# A minibinder against a streptococcal regulator of polyketide synthase expression

Target, the Streptococcus regulator or possibly one domain of it: MTSKDQLQQLFPKGRISTSRSESEELQLPLSEGVWFTLSKEDLTERELGLVELLLGELTQESQHPWAHYFHGTGPIPQELTTLQVIHAHIWTVSDEDGRQAWLDMMTKLLPNLKAYYTTNGHDYTFVLEQSTLFDVREILGDTLSAMEFDFGLRMTLFLGQMWPEKVVGLWPKLVMAEQSIFANWRTHHHQSNLLTFSQLYLWAGQLYPVFKEGLAPLIVHQQLEKEILALWQEGAVLTKAAQSLYIHRNTLQYRLDKWYDWTGLQLKDLTDLAVCYMVIVDMNL

Starting binder, 63 residues: MKKSKSKYYLVFEAGKRTYRIKISKKAFEGLKKYFEKQFGSPDYTIKDEDGREFRARFEEVKE

A model of the two together, with the target as the first chain:
């Protein structure tokens, strides 16, 4: 309330808007759907720094309960059996109606969605209670281009890893690391895409040690070290790996199916297998 | 009769830590193509948020 009058006094060239802007403008939230908008060109270096600090404080105070949880400043809003987060970055949007239509579509495509939020209008977090019954990669992979065309958006989606409650104590750190590797990816790659956890882990996962801290206990719990090593040595060929382990292929397939049901990682897929193998190699170093 | 064999590695360097993963020739060729297609290069350097350099590369060592 008074911040509106104070902001206008401090920044006379600022304007009140009901639409989101990106790149060249800063937007301070006044109320739902209403912003005080400033052009970066109209700000001194000091003013820009102060406004960016203020945006950080406002975002923190108004953060969604799930945002508070992931930042370590609040309790888990709802207990889940398996957490998956979809990270979305909007590069461009034609208008707010398109953005809202996209959000409505995401809600329809993800029946296991528990919440979504954004802290800056460009980066969205979708919190899922996930299981392999919903092939999120296929659903979103098949619809990404259509959503961009129909709603006037350019975006990149990053499908975070399925994290079972076994590692619930690490969930905030894992999700924040997912945000960080995704942000790093976007400084190097600007085209629309659908990214998987295994893809980004292969790209630069070694920068984020918490990922192995999350995956290693899962591999150990399922006692899959020998199976992963055998599959790696045999190029992900199930029958050859089973022969080298002196077990029936159906036994090995059952263990891989349990792992998939629990984590969403397919050990017969070379990229998912490589991730798990790299975790095992690091555990033995 | 038998010629020298090559060993193949996927190498990550993050700060002072080097992480060399021995891989088969087939995996070397396949992952190298995957990195080129998906990441734009099989040899790249990036920086984390703290300015630390991270490098990924493929290495063949002939014996």
């Amino acid at each position: 309330m008074t911040s509106k009058d104070q902001l206008q006094q401090l920044f006379p060239k600022g304007r009140i808007s009901t639409s989101r802007s990106e790149s060249e403008e800063l937007q301070l939230p006044l109320s739902e759907g209403v912003w005080f908008t400033l052009s970066k060109e109209d700000l001194t270096e000091r003013e820009l720094g102060l406004v960016e600090l203020l945006l950080g404080e406002l975002t923190q105070e108004s953060q969604h309960p799930w945002a508070h949880y992931f930042h370590g400043t609040g309790p888990i809003p709802q207990e889940l059996t398996t957490l998956q987060v979809i990270h979305a970055h909007i590069w461009t949007v034609s208008d707010e109606d398109g953005r809202q239509a996209w959000l409505d579509m995401m809600t329809k495509l993800l029946p296991n969605l528990k919440a979504y939020y954004t802290t800056n209008g460009h980066d969205y977090t979708f919190v899922l209670e996930q299981s392999t019954l919903f092939d999120v990669r296929e659903i979103l992979g098949d619809t990404l281009s259509a959503m961009e065309f129909d709603f006037g958006l350019r975006m990149t989606l990053f499908l975070g890893q399925m994290w079972p409650e076994k590692v619930v104590g690490l969930w905030p750190k894992l999700v924040m690391a997912e945000q960080s590797i995704f942000a790093n990816w976007r400084t190097h790659h600007h085209q629309s895409n659908l990214l998987t956890f295994s893809q980004l882990y292969l790209w630069a996962g070694q920068l984020y040690p918490v990922f192995k801290e999350g995956l290693a206990p899962l591999i150990v719990h399922q006692q899959l070290e020998k199976e992963i090593l055998a599959l790696w040595q045999e190029g992900a060929v199930l029958t050859k790996a089973a022969q080298s382990l002196y077990i029936h292929r159906n036994t090995l397939q059952y263990r891989l199916d349990k792992w998939y049901d629990w984590t969403g990682l397919q050990l017969k897929d070379l990229t998912d297998l490589a991730v798990c193998y790299m975790v095992i190699v690091d555990m033995n170093l | 009769m038998k010629k020298s064999k090559s060993k193949y590695y996927l190498v990550f360097e993050a700060g002072k830590r080097t992480y060399r993963i021995k891989i088969s020739k087939k995996a070397f060729e396949g992952l190298k193509k995957y990195f080129e297609k998906q990441f734009g290069s099989p040899d790249y350097t990036i920086k984390d948020e703290d300015g630390r350099e991270f490098r990924a590369r493929f290495e063949e060592v002939k014996e």

The site was largely helical. The binder's helix laid F35 and F39 against a patch formed by target W185, Q199, L202 and W203. Its first two strands brought F12, Y19 and I21 to target Q206, Y277, M278 and D282, while I23, in a loop, met target W232. The third and fourth strands covered target W203, A204 and L207 with Y44, I46 and F54.

All structures and binding effects here were computed, not measured. Each step made one swap in the best design so far, called the reference.

## The strands around target Q206 and W232

Step 1. Within the binder, A14D greatly decreased predicted affinity. A14, on the first strand, had made no steady contact with the target, and the aspartate variant could not be placed reliably, so contacts did not explain the loss. One possibility was that a larger, charged side chain fitted poorly near target L207. The starting design remained the reference.

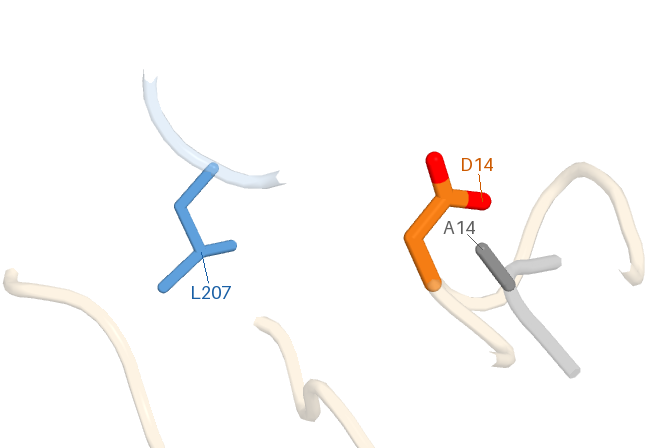
Binder swap A14D near target L207, with the old side chain in gray, the new one in orange and the target residue in blue. Here and below, any dashes link polar atoms that lie close in one sampled model; the text follows the consensus of the predictions, so the two can differ.

Step 2. With F54L engineered into the binder, the target was predicted to find it a tighter partner. On the fourth strand, phenylalanine had rested against target A204, Q206 and L207; leucine kept A204 and L207. Binder I46 also reached target A204, and binder R52 gained a hydrogen bond to the backbone of L207, which binder D48 no longer touched. The smaller hydrophobic side chain may have let its neighbors settle against the target. F54L was carried forward.

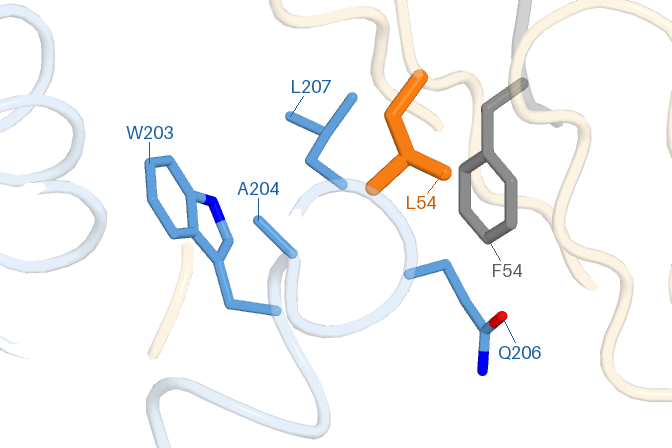
Binder swap F54L with target W203, A204, Q206 and L207.

Step 3. Introduced into the second strand, K22E gave a computed affinity that was essentially conserved. K22 had made a backbone hydrogen bond to target W232, whereas glutamate only grazed W232 and Y277. The bond from binder R52 to target L207 also disappeared, suggesting that neither bond was decisive. The reference kept lysine.

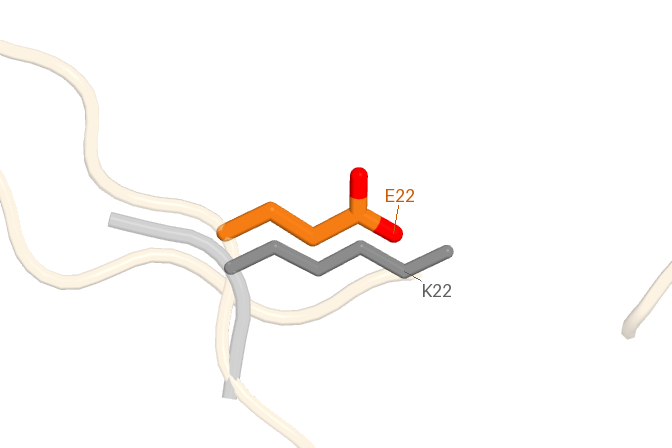
Binder swap K22E, with no target residue near enough to draw.

## The helix and second strand, facing target Q199 and M278

Step 4. In the binder's helix, Q38E did not appreciably alter predicted affinity. Glutamine and glutamate both hydrogen-bonded to target Q199, plausibly because they have similar reach and each offers an acceptor oxygen. The swap was not retained.

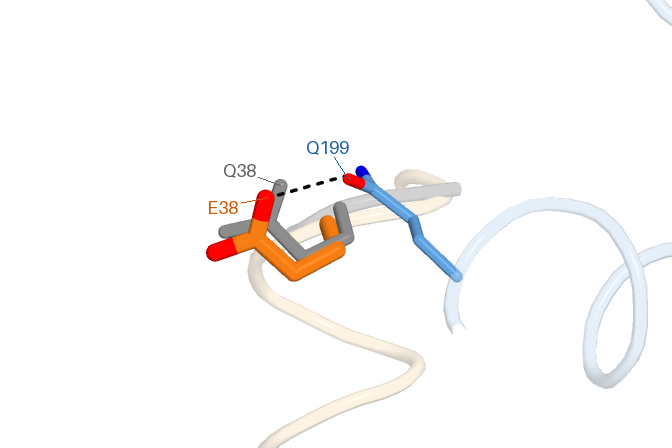
Binder swap Q38E beside target Q199.

Step 5. Built into the second strand, Y19L made the binder a tighter partner in the model. In the reference, tyrosine had lain against target Q206, M278, V281 and D282 and hydrogen-bonded to the backbone of M278 and D282. Leucine gave up those bonds but touched the same residues. Nonpolar fit therefore seemed to matter more, perhaps because a hydroxyl at an interface must first surrender its bonds to water. Y19L joined F54L in the reference.

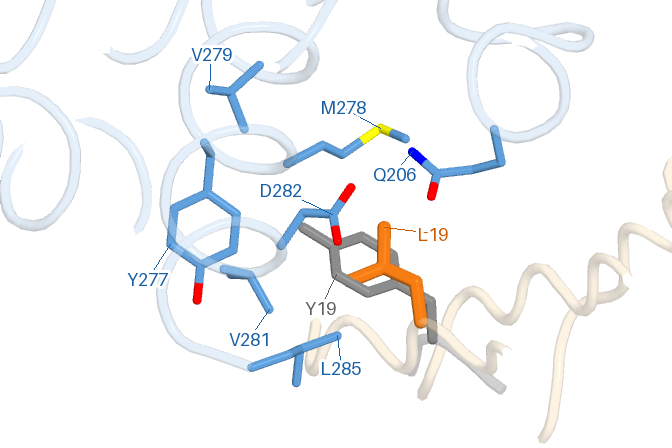
Binder swap Y19L among target residues including Q206, M278, V281 and D282.

Step 6. Placed at the same position, L19D compromised the expected affinity. Aspartate lost leucine's contacts with target M278, V281 and D282 and merely brushed Q206, while binder F12 came away from target L202. A short carboxylate was probably a poor match for methionine and valine, and D282 may have repelled it. Leucine stayed.

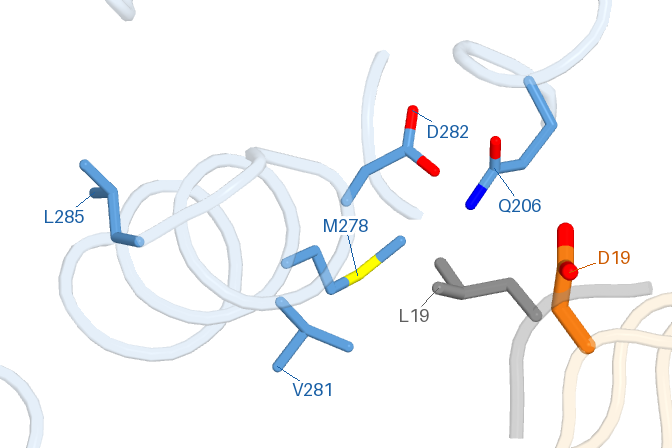
Binder swap L19D with target Q206, M278, V281, D282 and L285.

## The aromatic residues of the helix

Step 7. The F39V swap sharply decreased the binder's modelled affinity. Phenylalanine had spanned target W185, Q199, L202 and W203, but valine reached only W203. Along the helix, binder Y34 lost target T271 and binder Q38 lost its bond to Q199, although binder L54 picked up target Q206. Hydrophobic character alone was apparently insufficient without the ring's size, and valine's low helix propensity may have added to the cost. F39 was kept.

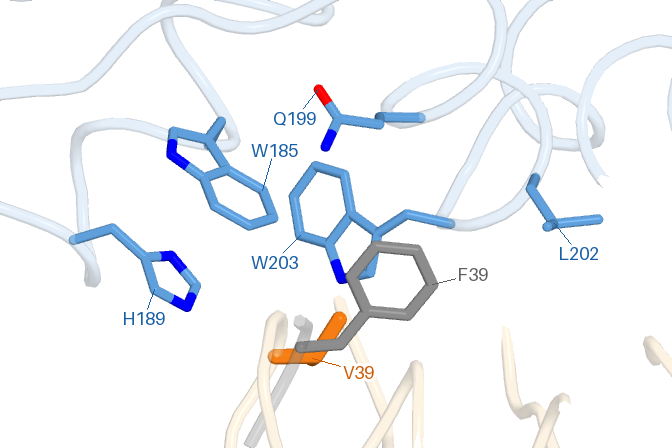
Binder swap F39V facing target W185, H189, Q199, L202 and W203.

Step 8. With Y34F in the helix, the target was expected to find the binder much the same partner. Either ring leaned on target T271, which suggested that the hydroxyl contributed little. The reference did not change.

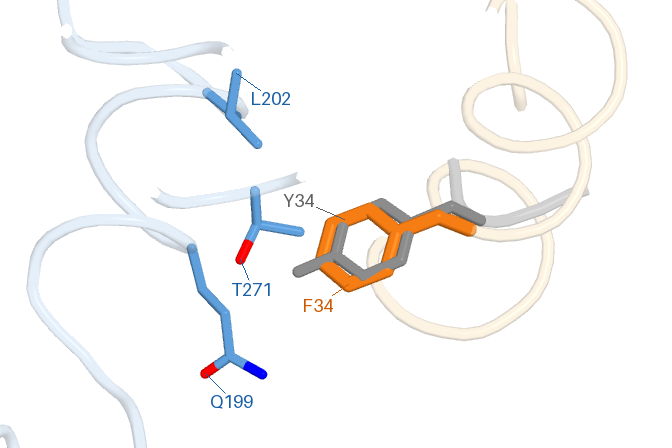
Binder swap Y34F with target Q199, L202 and T271.

## The loop beside target W232

Step 9. Introduced into the loop before the helix, I23A improved the predicted affinity. Alanine still touched target W232, as isoleucine had. In addition, binder A27 and L31 now met W232, and L31 reached target A274. Trimming a branched side chain may have let the helix approach the broad tryptophan ring, so that a smaller residue yielded more packing overall. I23A was carried forward with F54L and Y19L.

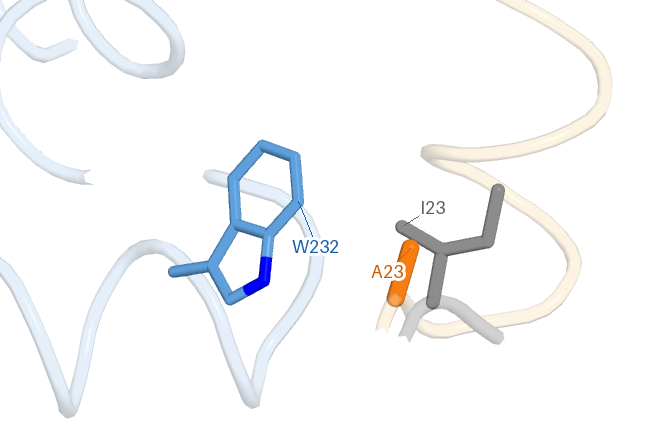
Binder swap I23A beside target W232.

## Polar positions at and beyond the rim

Step 10. Within the helix, Q38T left computed affinity about where it was. Threonine lay against target Q199 without glutamine's hydrogen bond. That bond was probably worth little, as often happens where water competes for the same groups. The reference retained Q38.

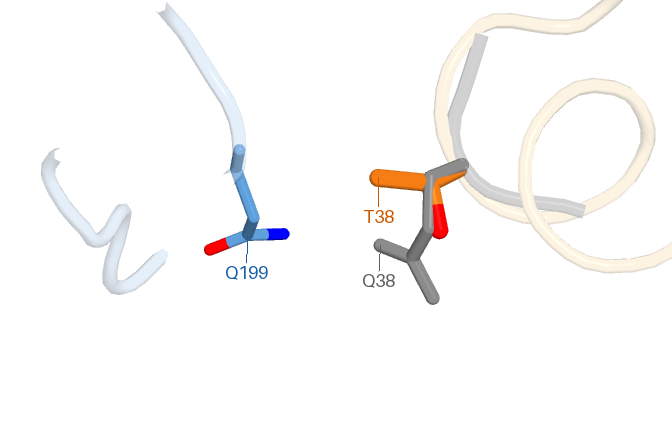
Binder swap Q38T next to target Q199.

Step 11. Engineered into the second strand, T18L left the binder an essentially unchanged partner in the prediction. Both threonine and leucine only skimmed target L285, so the added hydrophobic surface seemed to find little to cover. The swap was set aside.

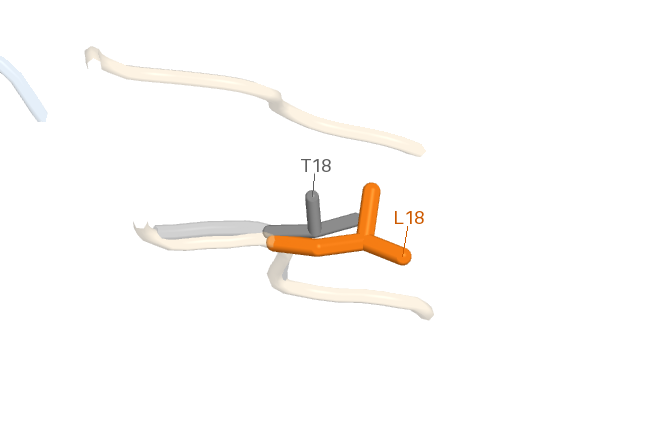
Binder swap T18L, with no target residue within drawing distance.

Step 12. Placed near the binder's N terminus, K2S roughly conserved the modelled affinity. Neither lysine nor serine engaged the target consistently from this loop, in keeping with the neutral result. The reference stood.

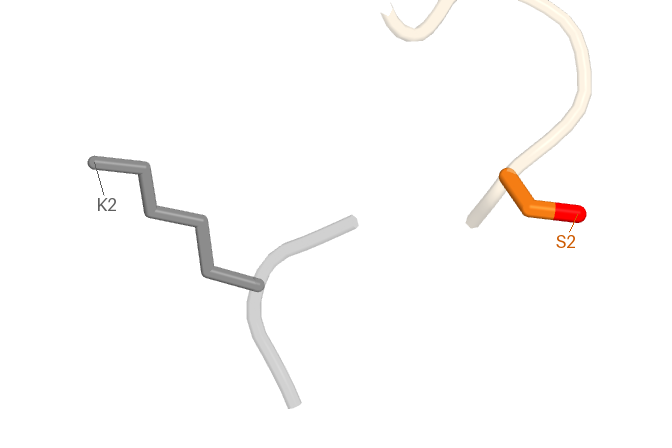
Binder swap K2S, with the old binder overlaid on the new pose and no target residue close enough to show.

Step 13. On the second strand, R17L did not noticeably alter the binder's predicted affinity. Arginine had formed a salt bridge with target D282 but also sat near the positive charge of target K212. Leucine made no lasting contact, so removing an attraction and a repulsion together may have had little net effect. R17 remained.

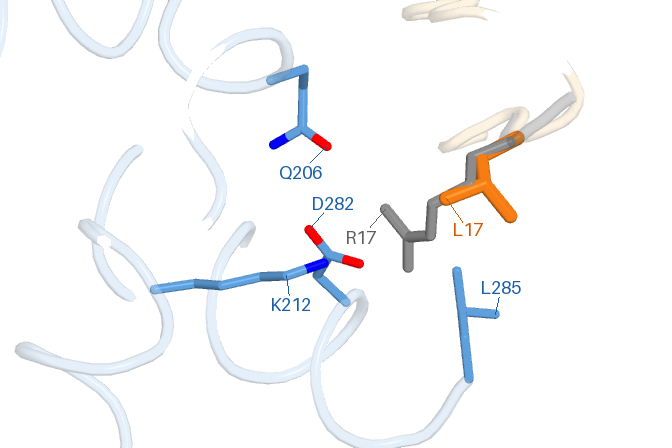
Binder swap R17L with target Q206, K212, D282 and L285.

## The helix against target W185 and Q199

Step 14. With F39D engineered in, the target was predicted to find the binder a looser partner. Aspartate traded the ring's packing against target W185, Q199, L202 and W203 for a hydrogen bond to target H189. Binder Q38 gained contact with W185, and binder Y44 bonded to the backbone of L202, but these did not make up the loss. As with valine, the likely fault was leaving a broad, mostly nonpolar patch poorly covered. The reference kept phenylalanine.

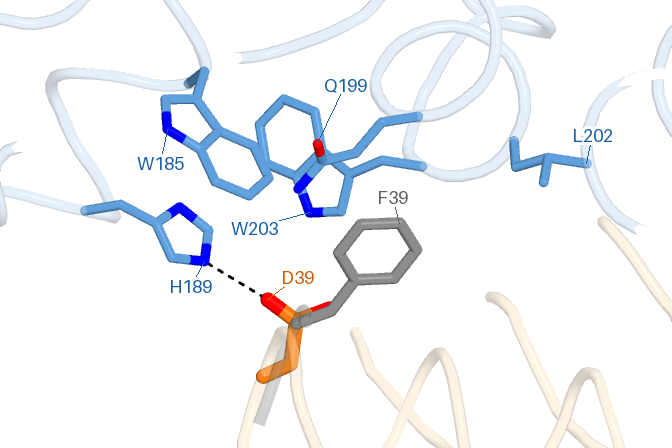
Binder swap F39D with target W185, H189, Q199, L202 and W203.

Step 15. Introduced into the helix, Q38S gave an expected affinity that was largely conserved. The short serine lost the hydrogen bond to target Q199 and made only glancing contact with it and with target W185. This again suggested that the bond was dispensable, and the swap was not adopted.

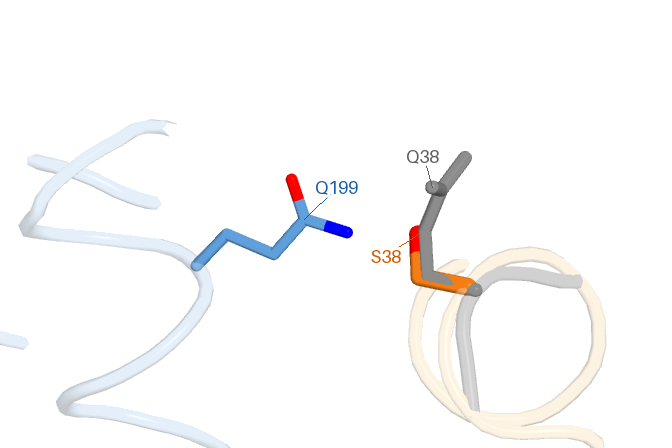
Binder swap Q38S near target Q199.

## The interface as a whole

The best design combined Y19L, I23A and F54L: MKKSKSKYYLVFEAGKRTLRIKASKKAFEGLKKYFEKQFGSPDYTIKDEDGRELRARFEEVKE

It was predicted to bind far better than the starting design, and its interface was modelled with confidence.

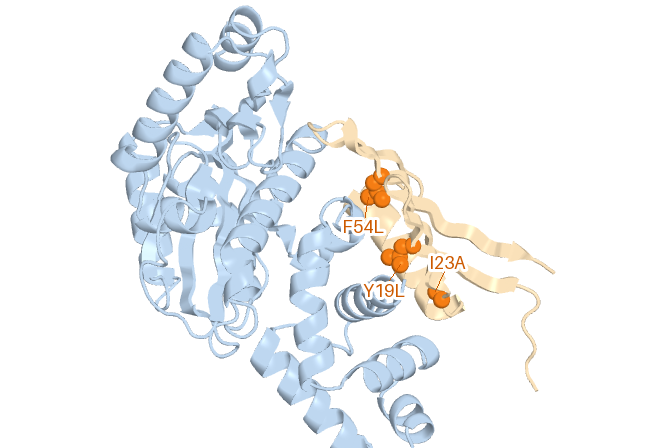
The final complex, with the target in pale blue, the binder in pale orange and the side chains changed by Y19L, I23A and F54L as orange spheres.

The predictions favored an interface carried by nonpolar side chains sized to their surroundings. Binder position 39 did best with a large aromatic ring over target W185, L202 and W203. Elsewhere, smaller residues were preferred: leucine at 19 against target M278 and V281, leucine at 54 against target A204 and L207, and alanine at 23 beside target W232. Binder F12, I21, L31, F35, Y44 and I46 supplied further packing, although no swap tested them.

The predictions argued against aspartate at binder positions 14, 19 and 39, and against shrinking F39 to valine. They were indifferent to the swaps tried at 2, 17, 18, 22, 34 and 38, even those that removed a hydrogen bond or salt bridge. Overall, they favored keeping the aromatic anchor and fitting compact hydrophobic residues to the other patches over preserving individual polar contacts.